# Nanobody designs against an M67 family metallopeptidase

The target is an M67 family metallopeptidase from *Niallia endozanthoxylica*.

Target sequence: MKKLVWDAMVDHCLQEAPYEACGLISGKGGKNETIWKMENIEHSSTRFAMDVKQMERVFKTMKLQGEELTGIYHSHPTALPYPSRNDIKNVHYPNAAYFIVSLSFGKPNVKCYRIKNSLVTHLKINVF

Starting nanobody, numbered sequentially along the chain: EVQLVESGGGLVQAGGSLRLSCVASGITISKRYMAWYRQPPGNERDWVATILKTLFNYADSVKGRFTVSRDNAKNTLYLQMNSLEPEDTATYYCWDYKTDIWGQGTLVTVSS

This is the structural model for those sequences.
């Protein structure tokens, strides 16, 4: 993940607190190159959702830029950086990396997972 | 130049209360991700409490006894410490996430 994308993701999560923030990440060849900050239409500190029409517009823009969805992120303002039962249940893009930004510690704590067939696999994040 | 200056430490008997202040200059503290940490004698710094807008998080060892707050008009972060225990003896630091700047610390000593 590019340092710029990492910093923008964390900053967005801080800006939206105490609500959950969410967004999309795109890139080429599985690299995380571009961030797409999205509105959490739930306006909630414990849940998130994105507007389907806005997501469709972002997917079209990704394609026009020669990029594809590589990641999805959301924040946990008061919970650990592990996917909730609802997070696991509501996975629609199992090939994307799932980033969770926890704000419940002394500093922001980011973890990354693959969530496929209800299985959670921890992924290492390399920032460059 | 960004500075954080803690004050309000001192000697207090167990069960007592203190309020620590952290006055910021060179930054505006409203809406910032800021924290209190403490360093007991001979030990590493431990996280105490975090504030971000109306979001408050506390270490388990201080929940229900300590309250973090801020006064935006005075550009000051506070830590209200109640029901103090000898184990709360430490140098207390405020910290700003964005700049990674620490204050010089203020010593709190809790006697039995």
């Amino acid at each position: 993940m590019k340092k710029l994308v990492w910093d923008a993701m964390v900053d967005h999560c801080l800006q939206e607190a105490p609500y959950e923030a969410c967004g999309l990440i795109s890139g080429k060849g599985g690299k995380n190159e571009t961030i797409w900050k999205m509105e959490n239409i739930e306006h909630s500190s414990t849940r998130f959702a994105m507007d389907v029409k806005q997501m469709e517009r972002v997917f079209k823009t990704m394609k026009l830029q020669g990029e594809e969805l590589t990641g999805i992120y959301h924040s946990h303002p008061t919970a650990l950086p592990y996917p909730s039962r609802n997070d696991i249940k509501n996975v629609h893009y199992p090939n994307a990396a799932y980033f969770i930004v926890s704000l419940s510690f002394g500093k922001p704590n980011v973890k990354c997972y693959r969530i496929k067939n209800s299985l959670v696999t921890h992924l290492k994040i390399n920032v460059f | 130049e960004v500075q954080l200056v803690e004050s309000g430490g001192g000697l207090v008997q167990a069960g007592g209360s203190l309020r620590l202040s952290c006055v910021a200059s060179g930054i505006t503290i409203s809406k910032r991700y800021m924290a209190w940490y403490r360093q007991p004698p001979g030990n590493e710094r431990d996280w105490v409490a975090t504030i971000l807008k109306t979001l408050f998080n506390y270490a388990d060892s201080v929940k229900g006894r300590f309250t973090v707050s801020r006064d935006n008009a005075k550009n000051t972060l506070y830590l209200q410490m109640n029901s103090l225990e000898p184990e709360d003896t430490a140098t207390y630091y405020c910290w700003d996430y964005k700049t990674d700047i620490w204050g010089q610390g203020t010593l709190v000593t809790v006697s039995s």

All structures and outcomes here are model predictions, untested by experiment.

## Design 1: Y97I

Y97I is computed to bind more weakly than the starting design, which remains the incumbent. In the binder's CDR3, Tyr97 lies against target Val10, Leu14 and Pro108, bridging a helix and a loop. Isoleucine keeps only Pro108, and binder Thr50 loses its hydrogen bond to the backbone of target Phe105. Isoleucine is hydrophobic but probably too short to span this patch.

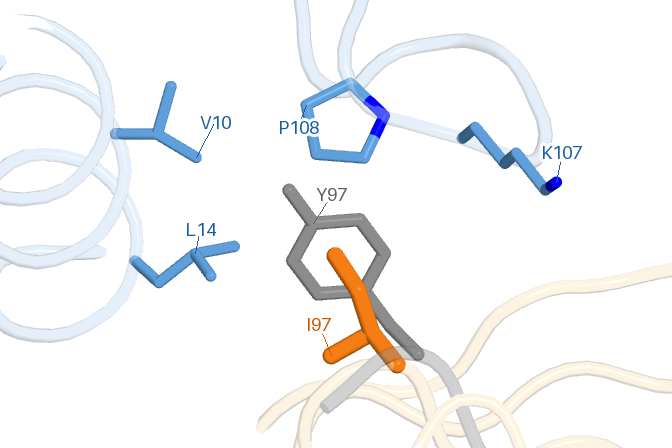
Y97I beside target Val10, Leu14, Lys107 and Pro108, with the old side chain gray, the new one orange and target residues blue. The close-ups each come from a single predicted structure, whose polar contacts are dashed; a bond that most other predictions lack is treated as absent in the text.

## Design 2: Y97G

The predicted effect of Y97G on binding is negative, and it is dropped. Glycine has no side chain, and all three of the tyrosine's contacts disappear. Binder Asp100 gains a salt bridge with target Lys107, apparently too little to offset the lost nonpolar packing.

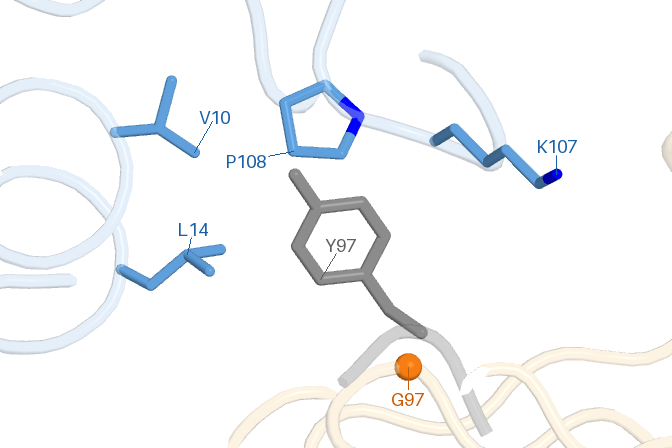
Y97G with target Val10, Leu14, Lys107 and Pro108.

## Design 3: F56I

With F56I, modelled binding improves, making this the incumbent. Neither phenylalanine nor isoleucine at this CDR2 position touches the target consistently. The one gain is that binder framework residue Trp47 now rests against target Ser104. The mutation may subtly reposition CDR2, but the contacts do not really explain the result.

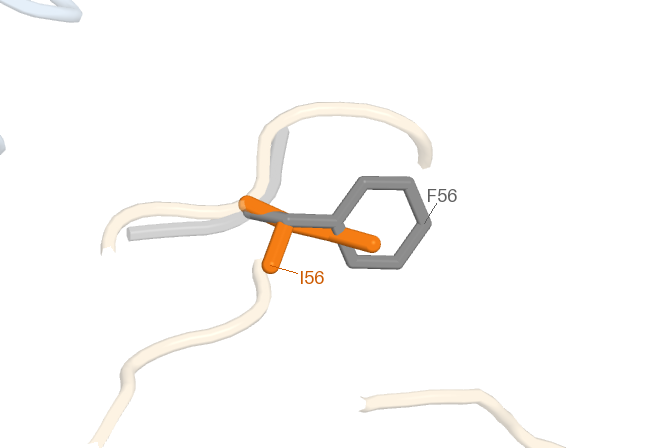
F56I, with no target residue near enough to be drawn.

## Design 4: N57E

The N57E variant shows essentially unchanged predicted binding and is not kept. In the binder's CDR2, Asn57 hydrogen-bonds to the backbone of target Pro77 and Leu103 and touches Ser104. Glutamate cannot donate hydrogen bonds as the amide does, and instead bonds to target Ser104 and the Phe105 backbone.

Binder Tyr33 and Thr50 lose their bonds to that same Phe105 backbone, while Tyr33 and Tyr37 find other backbone partners. One polar network seems to replace another of similar value.

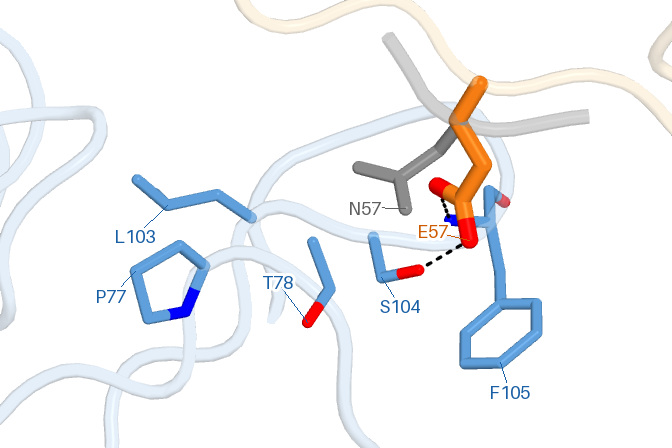
N57E with target Pro77, Thr78, Leu103, Ser104 and Phe105.

## Design 5: Y33S

The predicted affinity of Y33S comes out far behind the incumbent's, so it is discarded. Tyr33, in the binder's CDR1, nestles among target Leu14, Leu103, Gly106, Lys107 and Pro108 and hydrogen-bonds to the Phe105 backbone. With serine, no reliable binding arrangement emerges. Serine retains a hydroxyl but lacks the ring, suggesting that the ring's broad nonpolar surface is what matters.

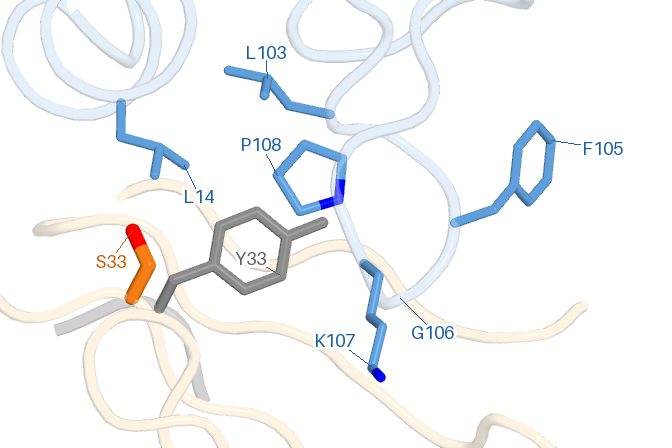
Y33S amid target Leu14, Leu103 and the stretch from Phe105 to Pro108.

## Design 6: K53L

Set against the incumbent, K53L is predicted to be a much weaker binder and is not retained. Lys53, in the binder's CDR2, hydrogen-bonds to the backbone of target Gln15 and Ala17, where a helix ends. Exposed carbonyls at such a spot are natural partners for a lysine's positive tip.

Leucine cannot make these side-chain bonds and only grazes target Ala17. Binder Tyr33 and Thr50 also lose their bonds to target Phe105, so the lysine may help seat the wider interface.

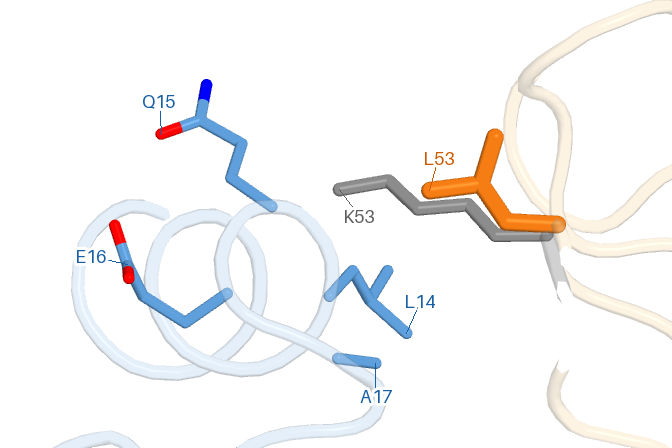
K53L next to target Leu14, Gln15, Glu16 and Ala17.

## Design 7: Y33F

Y33F is computed to bind more tightly and becomes the incumbent. Removing the hydroxyl costs the hydrogen bond to target Phe105, but the ring keeps all five packing partners. Binder framework residue Tyr37 gains a hydrogen bond to the backbone of target Gly106, and binder Tyr97 regains its starting contact with target Val10.

A buried hydroxyl must repay the cost of leaving water. This one perhaps does not, and the plain ring may let its neighbors settle better.

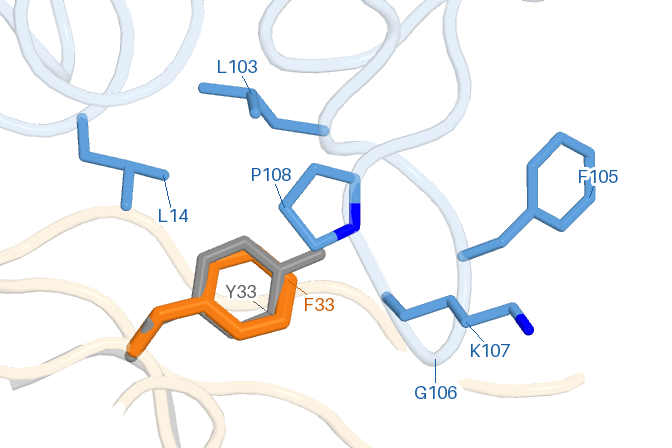
Y33F amid target Leu14, Leu103 and the stretch from Phe105 to Pro108.

## Design 8: Y97P

The predicted effect of Y97P is strongly negative, and the incumbent stands. The model cannot place this variant on the target with confidence. Proline lacks the tyrosine's reach toward target Val10, Leu14 and Pro108. It also restricts the backbone, so distortion of CDR3 may add to the lost packing.

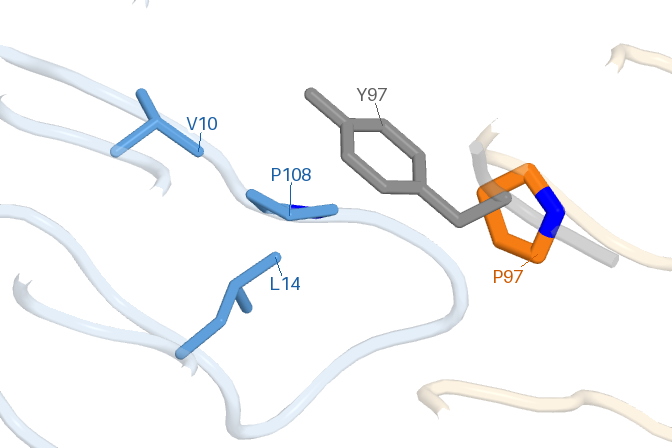
Y97P overlaid on the incumbent's pose, with target Val10, Leu14 and Pro108.

## Design 9: L52Y and Y97D

With L52Y and Y97D together, modelled binding worsens sharply, and both are dropped. In the incumbent, CDR2 residue Leu52 lies against target Leu14 and Ala17, and Tyr97 also touches that leucine. The variant has no dependable pose. Tyrosine could crowd position 52, and aspartate would bring a charge to a nonpolar patch, but their contributions cannot be separated.

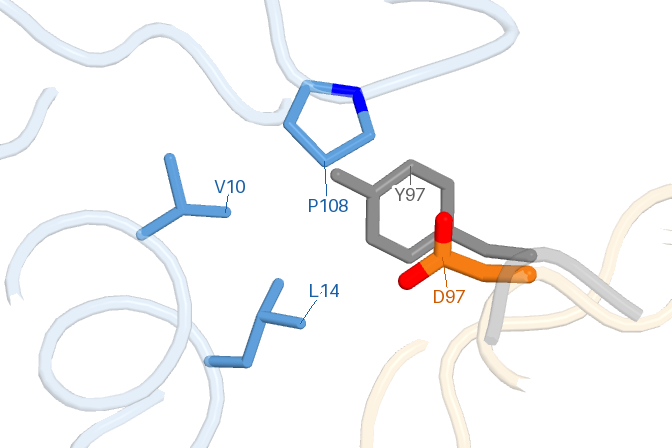
Y97D overlaid on the incumbent's pose, with target Val10, Leu14 and Pro108.

## Design 10: L52F

The L52F variant shows greatly reduced predicted binding and is set aside. Phenylalanine still touches target Leu14 and Ala17, and binder Lys53 even gains a bond to the Leu14 backbone. Farther along CDR2, however, Leu55 loses target Leu103, and Asn57 loses both backbone hydrogen bonds, to target Pro77 and Leu103.

The larger ring probably pushes the loop out of register. A mutation can preserve its own contacts while costing its neighbors theirs.

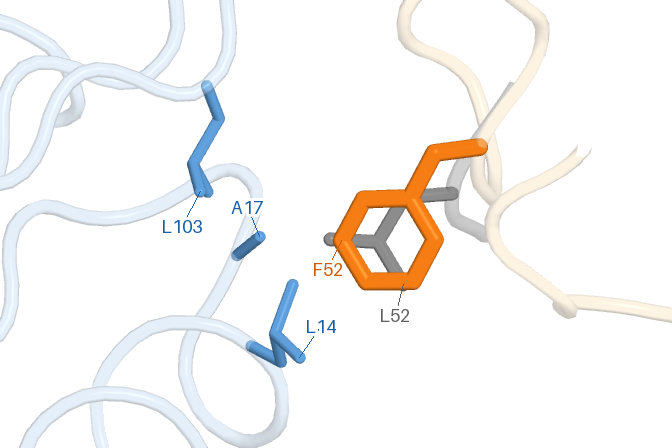
L52F with target Leu14, Ala17 and Leu103.

## Design 11: L52F and Y97W

The predicted affinity of L52F with Y97W comes out far behind the incumbent's, and neither is kept. Tryptophan covers target Val10, Leu14 and Pro108 as tyrosine does, and Phe52 keeps the leucine's partners. Binder Asn57 again loses both backbone bonds, and binder Tyr37 no longer rests on target Gly106.

L52F alone already causes a large predicted loss. Tryptophan does not rescue it, but its own merit remains unknown.

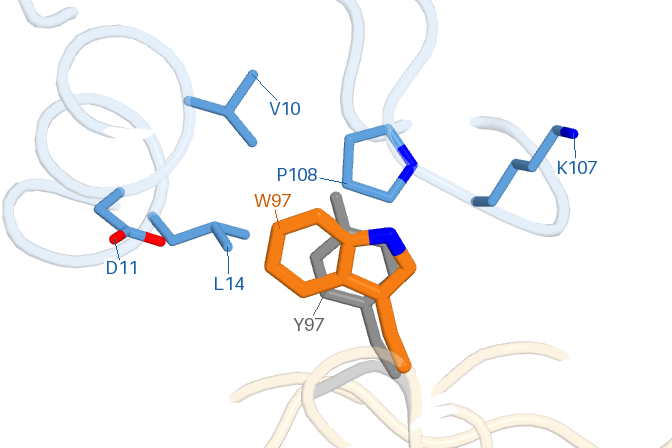
Y97W with target Val10, Asp11, Leu14, Lys107 and Pro108.

## Design 12: F33L and Y97E

Compared with the incumbent, the variant carrying F33L and Y97E is predicted to be a far weaker binder and is discarded. No convincing complex is obtained. Both binder rings that share target Leu14 and Pro108 are replaced, one by a smaller aliphatic group and the other by a charge. Either change could be responsible.

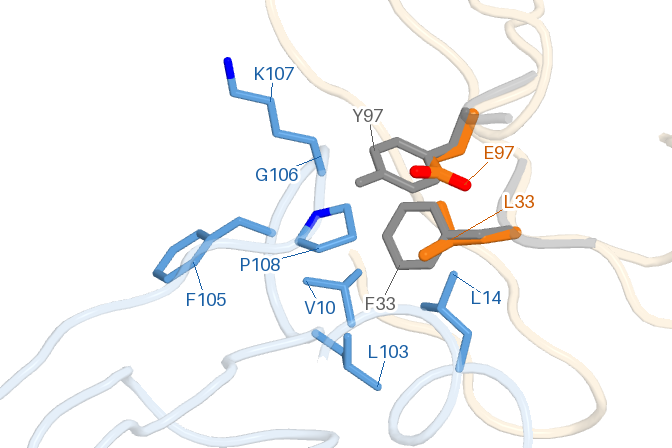
F33L and Y97E overlaid on the incumbent's pose, with target residues including Val10, Leu14, Leu103 and Pro108.

## Design 13: F33K

F33K is computed to bind much more weakly, leaving the incumbent in place. The variant's position on the target is uncertain. Lysine has a long carbon chain, but it probably cannot reproduce the flat ring's fit among target Leu14, Leu103 and Pro108. It would also bring a positive charge into largely nonpolar surroundings near target Lys107.

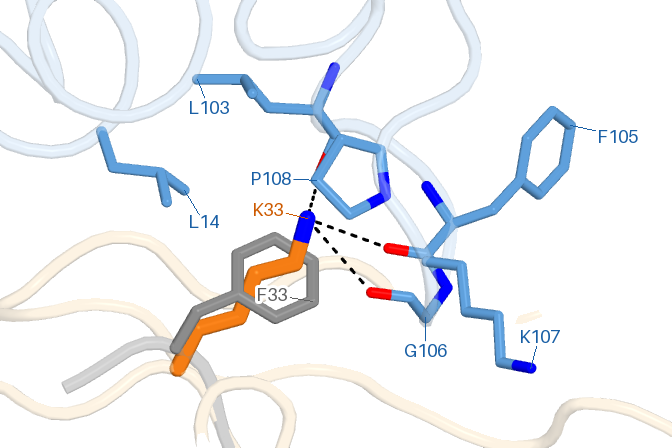
F33K amid target Leu14, Leu103 and the stretch from Phe105 to Pro108.

## Design 14: L52V and T99S

The predicted effect of L52V with T99S is positive, and both pass into the new incumbent. Val52 keeps target Leu14 but gives up Ala17, which binder Lys53 and Leu55 now press against. Binder Thr50 trades its bond to target Phe105 for packing against Gly106. At position 99 in CDR3, neither threonine nor serine makes lasting target contact.

A smaller residue at 52 may let CDR2 settle closer, consistent with the apparent crowding by phenylalanine. Neither mutation is tried alone, however, so the credit belongs to the pair.

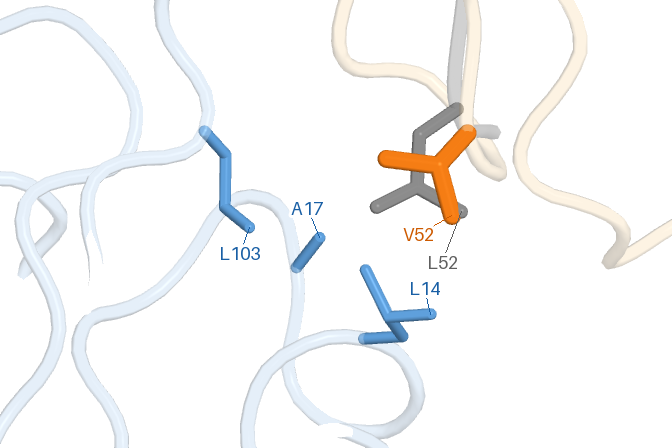
L52V with target Leu14, Ala17 and Leu103.

## Design 15: L55T and Y97R

With L55T and Y97R, modelled binding worsens greatly, and the incumbent stays. Leu55, in the binder's CDR2, covers a nonpolar patch of target Ala17, Pro18, Pro77 and Leu103. Threonine is shorter and more polar, while arginine puts a charge where Tyr97 meets target Val10, Leu14 and Pro108. No trustworthy pose results, and the loss cannot be assigned to either mutation alone.

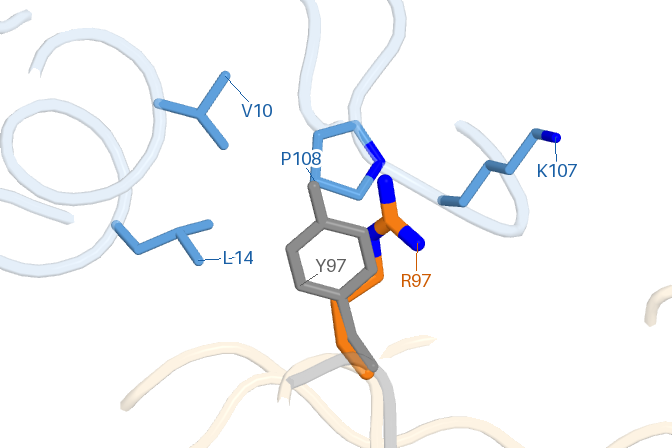
Y97R overlaid on the incumbent's pose, with target Val10, Leu14, Lys107 and Pro108.

## Design 16: F33Y

The F33Y variant shows reduced predicted binding, so Phe33 stays. With the hydroxyl restored, binder Tyr33 and Thr50 again bond to the backbone of target Phe105. Both stop packing against target Gly106, though, and binder Tyr37 loses its hydrogen bond to it.

This reversal agrees with design 7 in a different background. A close fit around target Gly106 appears to be worth more than the bonds to Phe105.

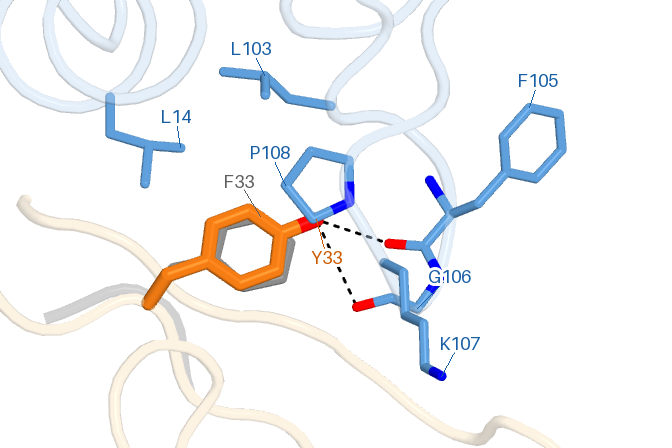
F33Y amid target Leu14, Leu103 and the stretch from Phe105 to Pro108.

## Design 17: F33S and N57Q

The predicted affinity of F33S with N57Q comes out far behind the incumbent's, and both are dropped. Gln57 preserves the amide's bonds to target Pro77 and Leu103, still touches Ser104 and adds Thr78. Ser33 retains only target Leu14 of the ring's five partners, and binder Tyr37 and Thr50 lose their hold on target Gly106. Given design 5, the serine is the likelier cause, although glutamine's effect is not isolated.

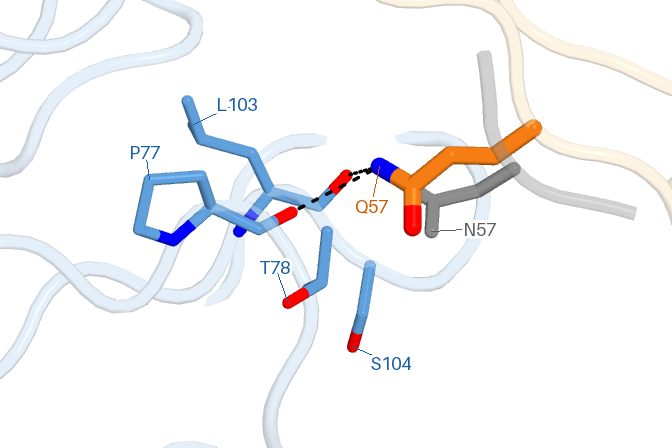
N57Q with target Pro77, Thr78, Leu103 and Ser104.

## The resulting nanobody

The best design is design 14, which carries Y33F, L52V, F56I and T99S. Its interface is confidently modelled, and it is predicted to bind far better than the starting nanobody.

Final sequence: EVQLVESGGGLVQAGGSLRLSCVASGITISKRFMAWYRQPPGNERDWVATIVKTLINYADSVKGRFTVSRDNAKNTLYLQMNSLEPEDTATYYCWDYKSDIWGQGTLVTVSS

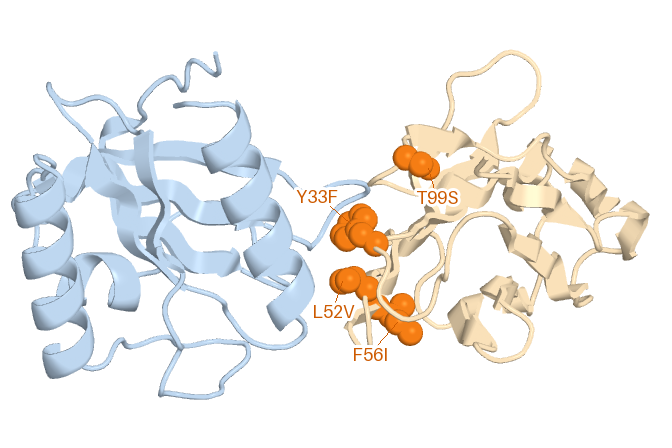
The final complex, with the target pale blue, the binder pale orange and side chains that differ from the start as orange spheres.

## What this target wants

The predictions favor aromatic rings at binder positions 33 and 97, packed between the target's Val10 and Leu14 helix and its loop from Leu103 to Pro108. Phenylalanine is preferred to tyrosine at 33, and tyrosine outperforms isoleucine, glycine and proline at 97. Binder Tyr37, Trp47, Thr50 and Trp95 also line that target loop, though none is varied.

In CDR2, the predictions favor a modest aliphatic residue at 52 and lysine at 53 to engage the target backbone at the helix end. Leu55 covers a nonpolar patch, but is never changed alone. Position 57 appears to suit a hydrogen-bonding side chain, with asparagine and glutamate about equal. Ile56 helps for unclear reasons, and Ser99 is supported only alongside Val52.

The changes to avoid, on these predictions, are small or charged replacements for either ring, aromatic bulk at 52 and loss of the polar tip at 53. An added hydrogen bond is favored only with caution, since it can come at the expense of close packing nearby.